# Changing an antibody Fv at its interface with hemerythrin

Target, hemerythrin from Pseudomonadota (possibly a single domain): MSDSQSSAIPEIDIRNLVPVQRHAKIFEMVGSLKPGGAFVFINDHDPKPLHYQLEAEHPKQFSWTYLESGPHAWKIRIGKPAQ

Starting Fv: VH: EVKLHQSGAELVNPGASVKISCKAPGYDFTGDYMEWVKQRPGHGLEWIGEILIPRGTTNYNEKFKDKATFTADTSSNTAYMQLSSLTSDDSAVYYCAKFPFVYWGQGTTVTVSS VL: DIELTQSPSSMYASLGERVTITCKASQDVELIVNWFQQKPGKSPKTLIYHSSYLKDGVPSRFSGSGSGQDYSLIISSLEFEDMGIYYCLQGYESPYTFGGGTKLELK

Predicted structure:
């Protein structure tokens, strides 16, 4: 089985970071996204506050997709549309 | 602009059930929450709960847990709320809204005859 | 449940007047507060979300501020089209809850 197609999308597990570091890390990665880019992160609870803030600060600029919805792992893709 | 379209007004008998639909033609809600809200005429707003589309995760306000049931149809990108065992207290306008409450449906009026 | 107390419940104001509507939460809601306007027979219209972010297409005379438990919606110079009922919402903790509303009428 090949996973070469998935190697282009970074995935980070933030469950080991304290809450303030989780927020900072996610918004750092959002700021680094290029058009057409995406990353995935894994959290230990529903990160609705991050979703809320992302939409408020950058309306319509990023996509947010739940890939897993708990109860122990919450996996989200954040993408930036191609130009 | 995103437009949420809800099903039409309902006039129903006490004890019956009603199913309200909410969809946005041309907008993909997959991977996000749809919110449901109740407003009685001349009164405030109450959050009923939400459903994550298409995965089906639901969160209910405890006040409505035995009243409302959320479902979704991923093929039509449509969310549903069923209200059961209707009483006059259920007469209200019901809204859907996309998390985080930026886009709202036009509302569906449910009138329970007494 | 987190209670939101809006003040005032109703008010009259003149065109061009600065209007302030407040929303006090029973606990810290960490800026996760929306403000809505509702006209008779219409669905709510989002003005402000995340305490201070103006939704696209909303006039710049609207602004929001606050932190912790205390939040405000401000209309810097009242226009005739601003009449209606204003609600706050906290989205910090389920169940999400709304304030009781503030009816704004032209004097």
């Amino acid at each position: 089985m090949s996973d070469s197609q998935s190697s282009a999308i970074p995935e980070i597990d933030i469950r080991n970071l304290v809450p303030v570091q989780r927020h900072a890390k996610i918004f750092e990665m959002v700021g680094s996204l290029k058009p057409g880019g995406a990353f995935v992160f894994i959290n230990d609870h529903d990160p609705k506050p991050l979703h809320y803030q992302l939409e408020a600060e950058h309306p319509k600029q990023f996509s947010w997709t739940y890939l897993e919805s708990g109860p122990h792992a919450w996996k989200i893709r954040i993408g930036k549309p191609a130009q | 602009e995103v437009k949420l379209h809800q099903s039409g007004a309902e006039l129903v008998n006490p004890g019956a059930s009603v199913k309200i639909s909410c969809k946005a033609p041309g907008y993909d809600f997959t991977g996000d929450y749809m919110e449901w809200v109740k407003q009685r005429p001349g009164h405030g707003l109450e959050w009923i709960g939400e459903i994550l589309i298409p995965r089906g995760t639901t969160n209910y306000n405890e006040k409505f847990k035995d009243k409302a049931t959320f479902t979704a149809d991923t093929s039509s990108n449509t969310a549903y709320m069923q209200l059961s065992s209707l009483t006059s207290d259920d007469s209200a306008v019901y809204y859907c809204a996309k998390f985080p409450f930026v886009y709202w449906g036009q509302g569906t009026t449910v009138t329970v005859s007494s | 449940d987190i209670e939101l107390t809006q003040s005032p419940s109703s008010m009259y104001a003149s065109l061009g007047e600065r209007v302030t509507i407040t929303c006090k939460a029973s606990q810290d809601v960490e800026l996760i507060v929306n403000w809505f306007q509702q006209k008779p027979g219409k669905s709510p219209k989002t003005l402000i979300y995340h305490s201070s972010y103006l939704k696209d297409g909303v006039p710049s005379r609207f602004s929001g501020s606050g932190s912790g438990q205390d939040y405000s919606l401000i209309i810097s110079s009242l226009e005739f089209e601003d009449m209606g009922i204003y609600y706050c919402l906290q989205g910090y903790e389920s169940p999400y809850t709304f304030g009781g509303g503030t009816k704004l009428e032209l004097k």

The site comprises a helical stretch from Lys48 to Ala56, a strand from Trp64 to Glu68, and nearby residues including Asp46, Lys60 and Ser69. Binder residues are labelled VH or VL, and unlabelled residues belong to the target. Numbering runs sequentially along each chain.

All structures and effects below come from a model: plausible predictions, untested by experiment. Each mutant is built from and compared with the reference, the best design so far.

## VH p.Asp32Asn and VH p.Arg55Phe

VH Asp32 grazes His51, while VH Arg55 hydrogen-bonds to the Leu67 backbone. Changing both brings a predicted gain, and this mutant becomes the reference. VH Phe55 lies along Tyr66 through Ser69, VH Asn32 remains peripheral, and VH Glu1 forms a salt bridge with Lys60. Broad ring contact may suit the strand better than the hydrogen bond did.

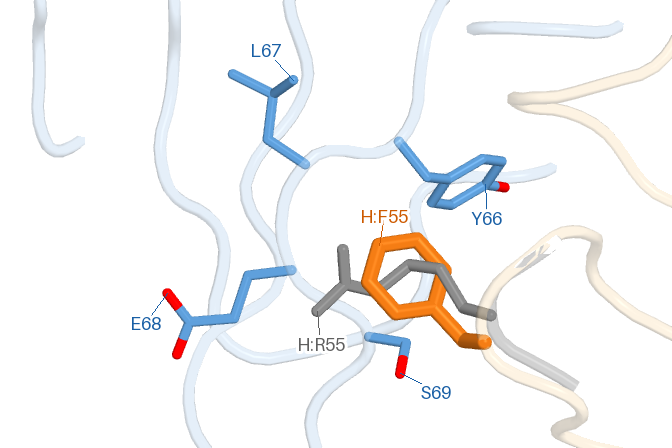
VH p.Arg55Phe beside Tyr66 through Ser69, with the old side chain gray, the new one orange and target residues blue. The close-ups each come from a single predicted structure, whose polar contacts are dashed; the description keeps to bonds found in a majority of the models.

## VH p.Asn32Met and VH p.Phe99Gln

VH Asn32 brushes His51 and Tyr66, and VH Phe99 rests against Lys48, His51 and Tyr52. The pair of changes is predicted to be harmful. VH Met32 finds no lasting partner, VH Gln99 misses His51, and VL Asn34 loses Tyr52. A polar amide may cover this helical surface poorly.

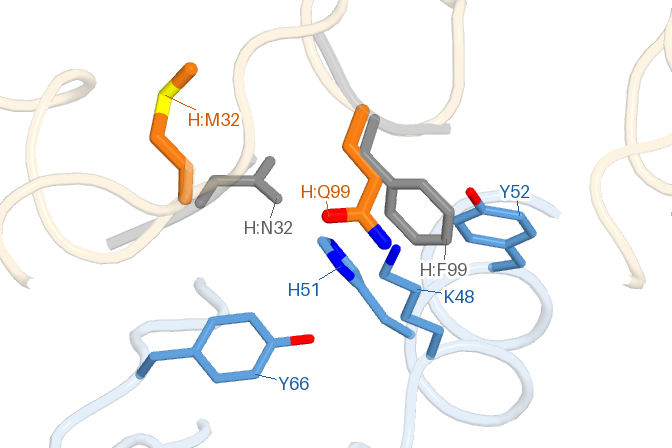
VH p.Phe99Gln and VH p.Asn32Met with Lys48, His51, Tyr52 and Tyr66.

## VL p.Asn34Met, VL p.Tyr53Arg and VL p.Asp56Glu

VL Asn34 hydrogen-bonds to Tyr52, VL Tyr53 touches Ala56 and hydrogen-bonds to Glu57, and VL Asp56 has no stable contact. Together the changes are predicted to be tolerated, without displacing the reference. VL Arg53 pairs with Glu57 and VL Glu56 with Lys60. Losses may offset these salt bridges: VL Met34 touches Tyr52 without the hydrogen bond, and VH Glu1 releases Lys60.

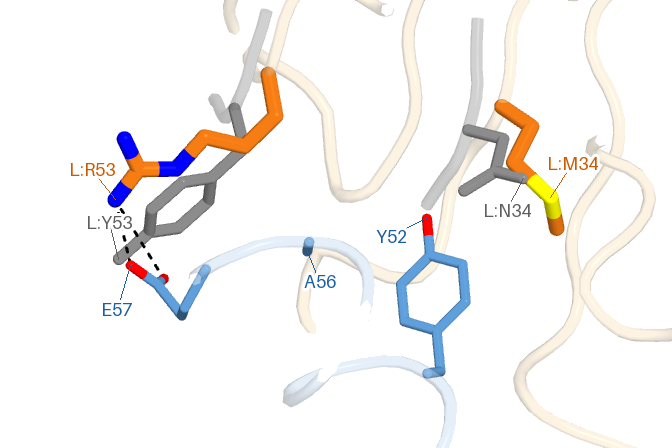
VL p.Tyr53Arg and VL p.Asn34Met with Tyr52, Ala56 and Glu57.

## VH p.Pro100Ile and VL p.Tyr49Asp

VH Pro100 meets Tyr52 and Glu55, while the framework residue VL Tyr49 covers Glu55 and Ala56. No appreciable difference is predicted, so the reference stands. VH Ile100 contacts Lys48 and Tyr52 as VH Phe99 loses them, and VL Asp49 keeps only Ala56. Contact seems to be redistributed rather than added.

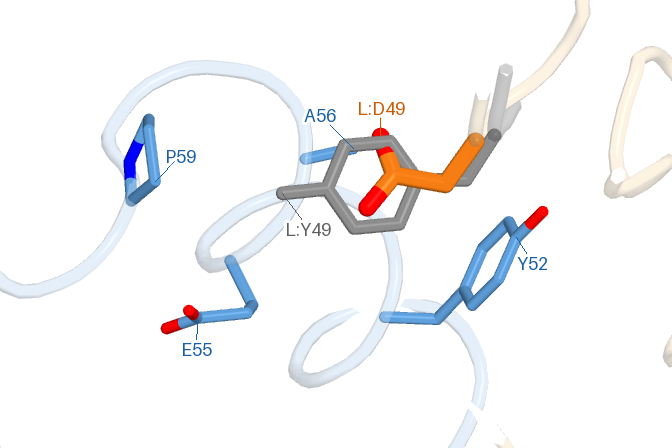
VL p.Tyr49Asp with Tyr52, Glu55, Ala56 and Pro59.

## VH p.Asn32Asp and VH p.Thr57Val

VH Asn32 sits at the fringe of His51 and Tyr66, and VH Thr57 just reaches Ser69. These changes are predicted to be harmless but are not retained. Both replacements preserve the shape and faint contacts of the originals. Since VH Asp32 returns at no evident cost, VH Phe55 probably supplied the first mutant's gain.

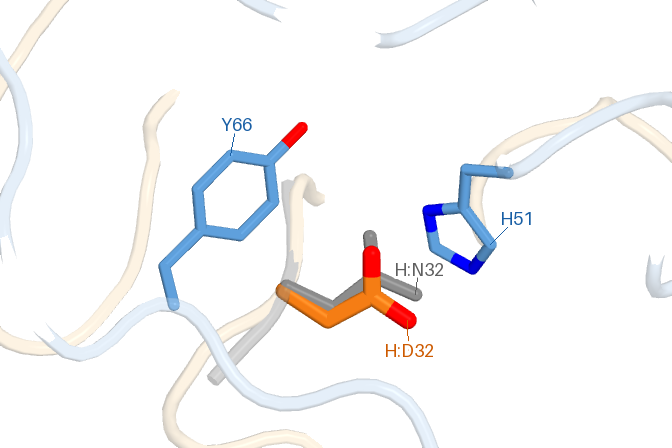
VH p.Asn32Asp with His51 and Tyr66.

## VH p.Gly31Ala and VH p.Tyr33Phe

VH Gly31 skims Trp64 through Tyr66. VH Tyr33 lies against Lys48 and Tyr66 and hydrogen-bonds to Asp46. The result is a large predicted loss. VH Phe33 keeps the ring contacts but lacks the hydroxyl for Asp46, while VH Ala31 adds a methyl group near the strand. Either could be responsible.

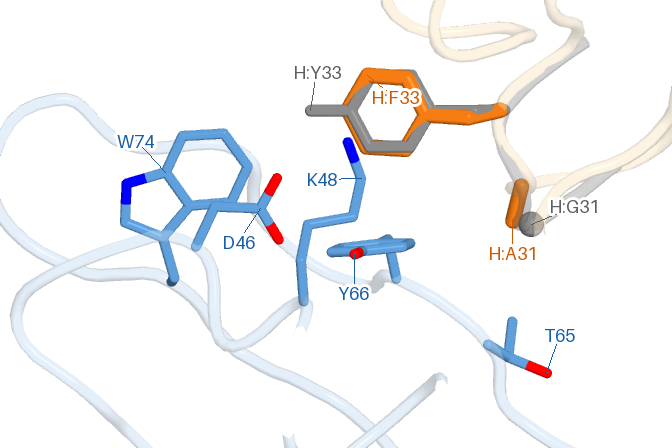
VH p.Tyr33Phe and VH p.Gly31Ala with Asp46, Lys48, Thr65, Tyr66 and Trp74.

## VH p.Tyr33Gln, VH p.Tyr103Asp and VL p.Ile32Phe

VH Tyr33 links Asp46, Lys48 and Tyr66, VH Tyr103 grazes Lys60, and VL Ile32 touches Tyr52. This combination is predicted to be severely damaging. VH Gln33 hydrogen-bonds to Lys48 and Tyr66 but gives up the ring contacts and Asp46. VH Asp103 loses touch with the target, while VL Phe32 adds Pro49. Losing VH Tyr33 is a plausible cause, though not an isolated one.

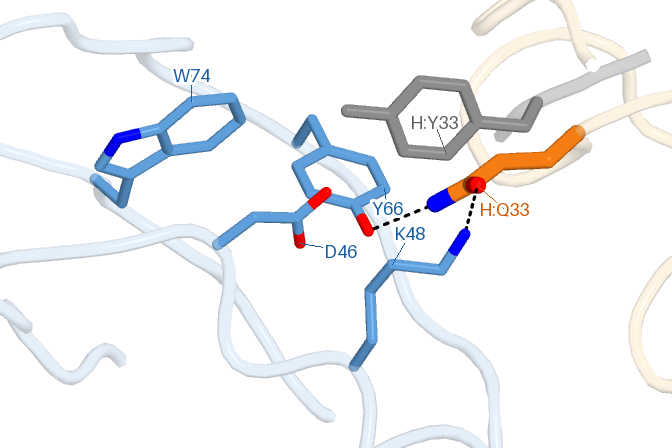
VH p.Tyr33Gln with Asp46, Lys48, Tyr66 and Trp74.

## VH p.Phe99Leu and VL p.Tyr53Thr

VH Phe99 contacts Lys48, His51 and Tyr52, and VL Tyr53 spans Ala56 and Glu57. The smaller replacements are predicted to be advantageous, and both enter the reference. VH Leu99 meets His51 and Glu55, and VL Thr53 hydrogen-bonds to the Ala56 backbone. VH Asn32 also bonds to the Trp64 backbone, and VH Glu35 pairs with Lys48. Less bulk may let the Fv settle more snugly.

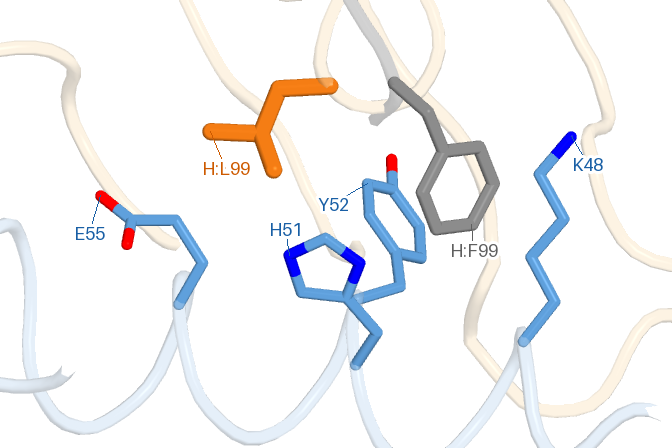
VH p.Phe99Leu with Lys48, His51, Tyr52 and Glu55.

## VL p.Gly91Leu

VL Gly91, in CDR-L3, makes no persistent contact. Leucine here is expected to help and is carried forward. It presses against Tyr52, which also gains contact with VH Leu99 and a hydrogen bond from VL Tyr96. Filling space beside this ring probably outweighs the loss of the recent VH Asn32 and VH Glu35 bonds.

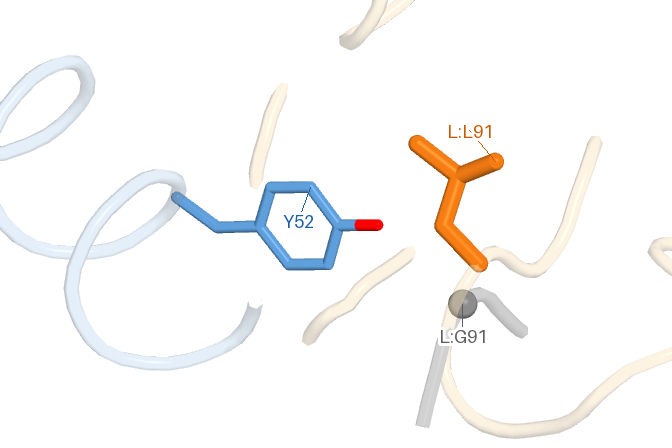
VL p.Gly91Leu with Tyr52.

## VH p.Leu99Tyr and VL p.Leu91Val

Both leucines touch Tyr52, and VH Leu99 also meets Lys48. A predicted loss follows their replacement. VH Tyr99 adds His51 and a hydrogen bond to the Lys48 backbone, and VL Val91 keeps Tyr52. However, VL Tyr96 loses its bond to Tyr52, and VL Thr53 its close fit against Ala56. The contacts offer no clear explanation.

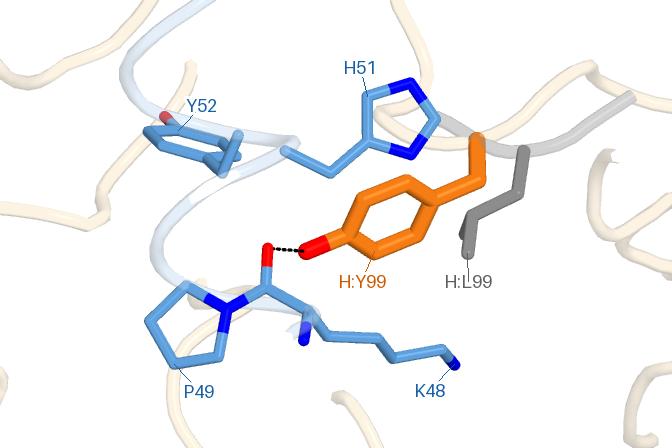
VH p.Leu99Tyr with Lys48, Pro49, His51 and Tyr52.

## VL p.Ile32Phe

VL Ile32, in CDR-L1, leans against Tyr52. On its own, phenylalanine is expected to hurt. It reaches Pro49 as well, but Tyr52 exchanges VH Leu99 and VL Tyr96 for contacts with VL Asn34 and VL His50. The rigid ring may push Tyr52 into a less favorable setting.

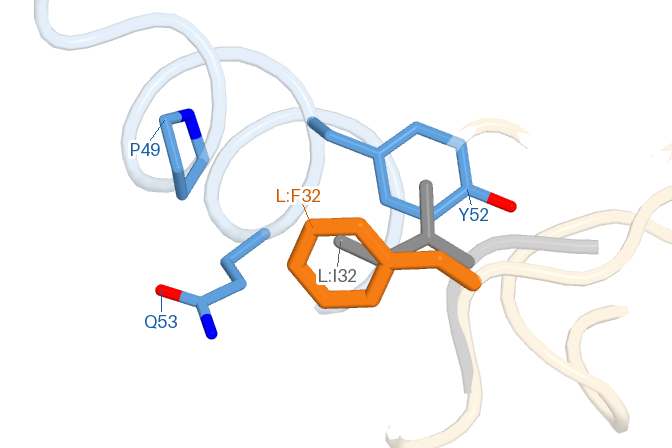
VL p.Ile32Phe with Pro49, Tyr52 and Gln53.

## VH p.Gly31Ser and VH p.Ile53Leu

In the current reference, VH Gly31 makes a backbone-to-backbone hydrogen bond with Tyr66, while VH Ile53 has no regular target partner. The mutant is predicted to be harmful. VH Ser31 merely brushes Trp64 and Tyr66, and VH Leu53 gains nothing. A side chain at VH position 31 may obstruct the backbones' close approach.

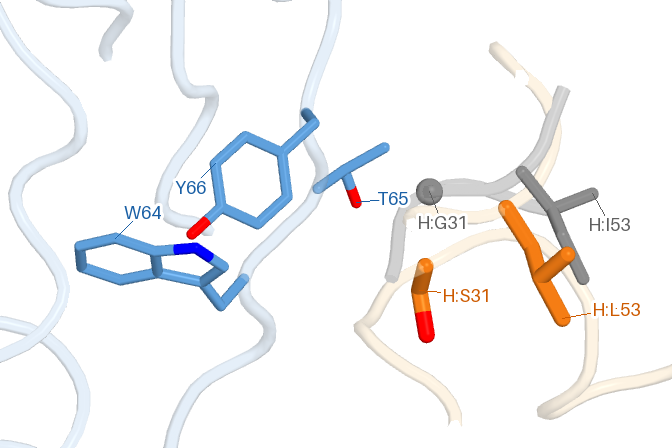
VH p.Gly31Ser and VH p.Ile53Leu with Trp64, Thr65 and Tyr66.

## VH p.Tyr103Ala and VL p.Leu91Ile

VH Tyr103 lightly contacts Lys60, and VL Leu91 flanks Tyr52. Here the predicted loss is large. VH Ala103 no longer reaches the target. VL Ile91 still meets Tyr52, but VH Leu99 and VL Tyr96 lose it, and the VH Gly31 backbone bond disappears. VH Tyr103 may support CDR-H3, although its direct contact hardly explains so large an effect.

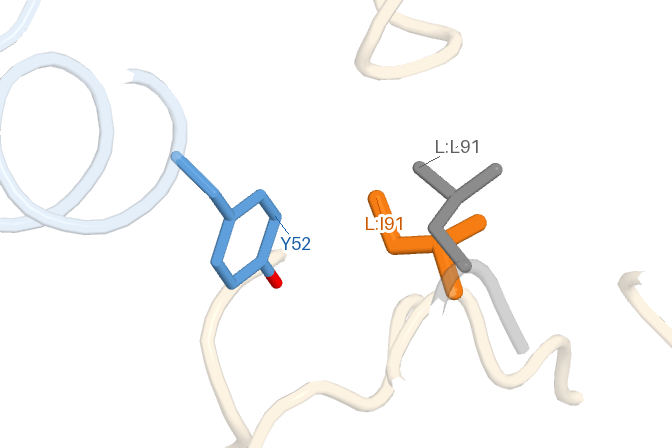
VL p.Leu91Ile with Tyr52.

## VH p.Pro100Phe, VL p.Ile32Met and VL p.Leu91Val

All three original residues touch Tyr52. Changing them together is predicted to be helpful, giving a new reference. VH Phe100 spans Lys48, His51 and Tyr52, while VH Leu99 shifts to His51 and Glu55. VL Met32 reaches Pro49 and Tyr52, VL Val91 keeps Tyr52, and VH Asn32 regains the Trp64 backbone. Valine also appeared in a mutant with a predicted loss, so its value may depend on its neighbors.

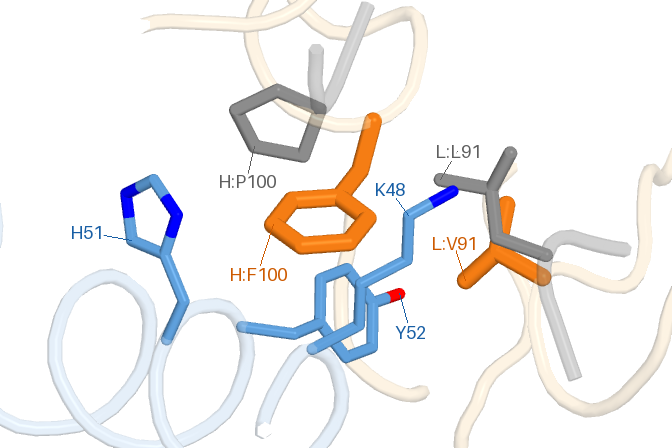
VH p.Pro100Phe and VL p.Leu91Val with Lys48, His51 and Tyr52.

## VL p.Asp56Glu

VL Asp56 now rests against Lys60 in a salt bridge. Lengthening it is predicted to be harmless, and the reference is unchanged. VL Glu56 keeps the bridge, suggesting that the flexible lysine accommodates either acid.

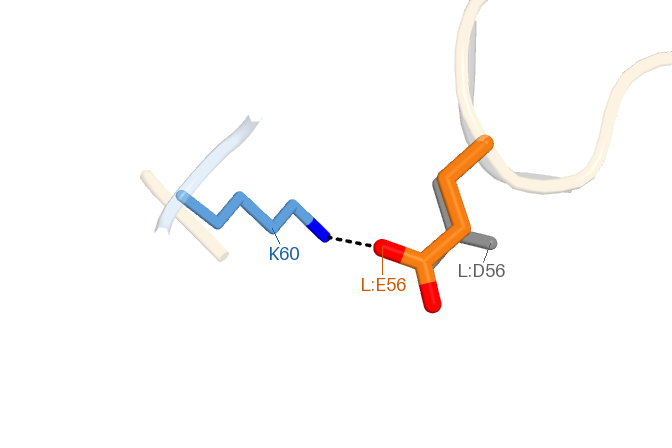
VL p.Asp56Glu with Lys60.

## VH p.Tyr103Asp and VL p.Met32Val

VH Tyr103 skirts Lys60, and VL Met32 covers Pro49 and Tyr52. The changes are expected to hurt. VH Asp103 gains a salt bridge with Lys60, but VL Val32 falls short of Pro49, and VL Tyr49 loses Tyr52 and Glu55. The charge pair apparently cannot compensate for thinner coverage of the helix.

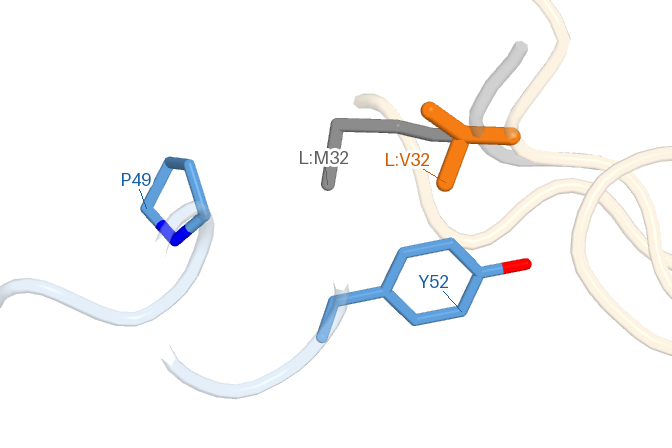
VL p.Met32Val with Pro49 and Tyr52.

## VH p.Gly31Met and VH p.Leu52Phe

Both originals engage Tyr66, VH Gly31 by a backbone hydrogen bond and VH Leu52 by side-chain contact. Enlarging them is predicted to be highly damaging. VH Phe52 keeps Tyr66, but VH Met31 loses the backbone bond. VH Asn32, VH Phe55 and VH Thr57 lose Trp64, Leu67 and Ser69, respectively. The added bulk probably pries the loops from the strand.

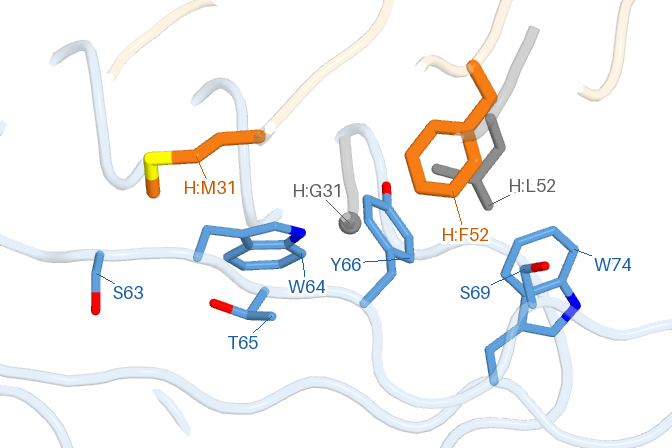
VH p.Leu52Phe and VH p.Gly31Met with Ser63 through Tyr66, Ser69 and Trp74.

## What the target asks of a binder

The best design carries VH p.Asp32Asn, p.Arg55Phe, p.Phe99Leu and p.Pro100Phe, together with VL p.Ile32Met, p.Tyr53Thr and p.Gly91Val. It shows a large predicted gain over the start, with a confidently modelled interface.

Final Fv: VH: EVKLHQSGAELVNPGASVKISCKAPGYDFTGNYMEWVKQRPGHGLEWIGEILIPFGTTNYNEKFKDKATFTADTSSNTAYMQLSSLTSDDSAVYYCAKLFFVYWGQGTTVTVSS VL: DIELTQSPSSMYASLGERVTITCKASQDVELMVNWFQQKPGKSPKTLIYHSSTLKDGVPSRFSGSGSGQDYSLIISSLEFEDMGIYYCLQVYESPYTFGGGTKLELK

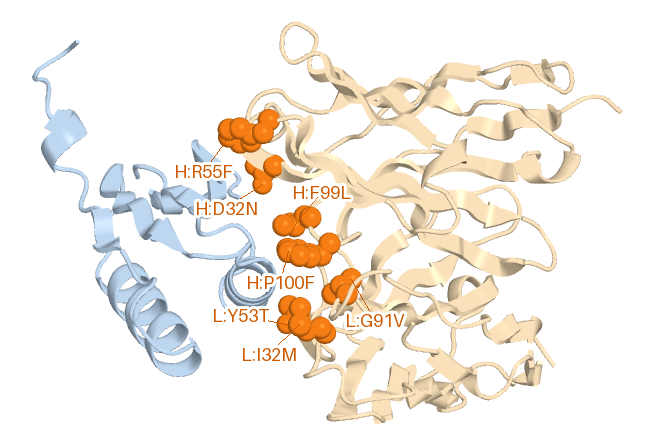
The final complex, with the target pale blue, the binder pale orange and side chains differing from the start as orange spheres.

On the helix, the predictions favor a fitted hydrophobic enclosure of Tyr52: aromatic VH Phe100, flexible VL Met32 and an aliphatic side chain at VL position 91, with VH Leu99 alongside at His51 and Glu55. VL Asn34 and VL His50 supply hydrogen bonds to Tyr52, while VH Glu50 and VL Tyr96 hold Lys48.

Along the strand, they favor VH Gly31 for backbone pairing with Tyr66, VH Tyr33 for its ring and its bond to Asp46, and VH Phe55 for broad coverage. Either acid at VL position 56 suits Lys60.

The predictions disfavor phenylalanine at VL position 32. Every mutant replacing VH Gly31, VH Tyr33 or VH Tyr103 also shows a predicted loss, as do those with glutamine or tyrosine at VH position 99, though always alongside other changes. Extra peripheral salt bridges bring no evident predicted benefit when they come at the expense of contact with the helix.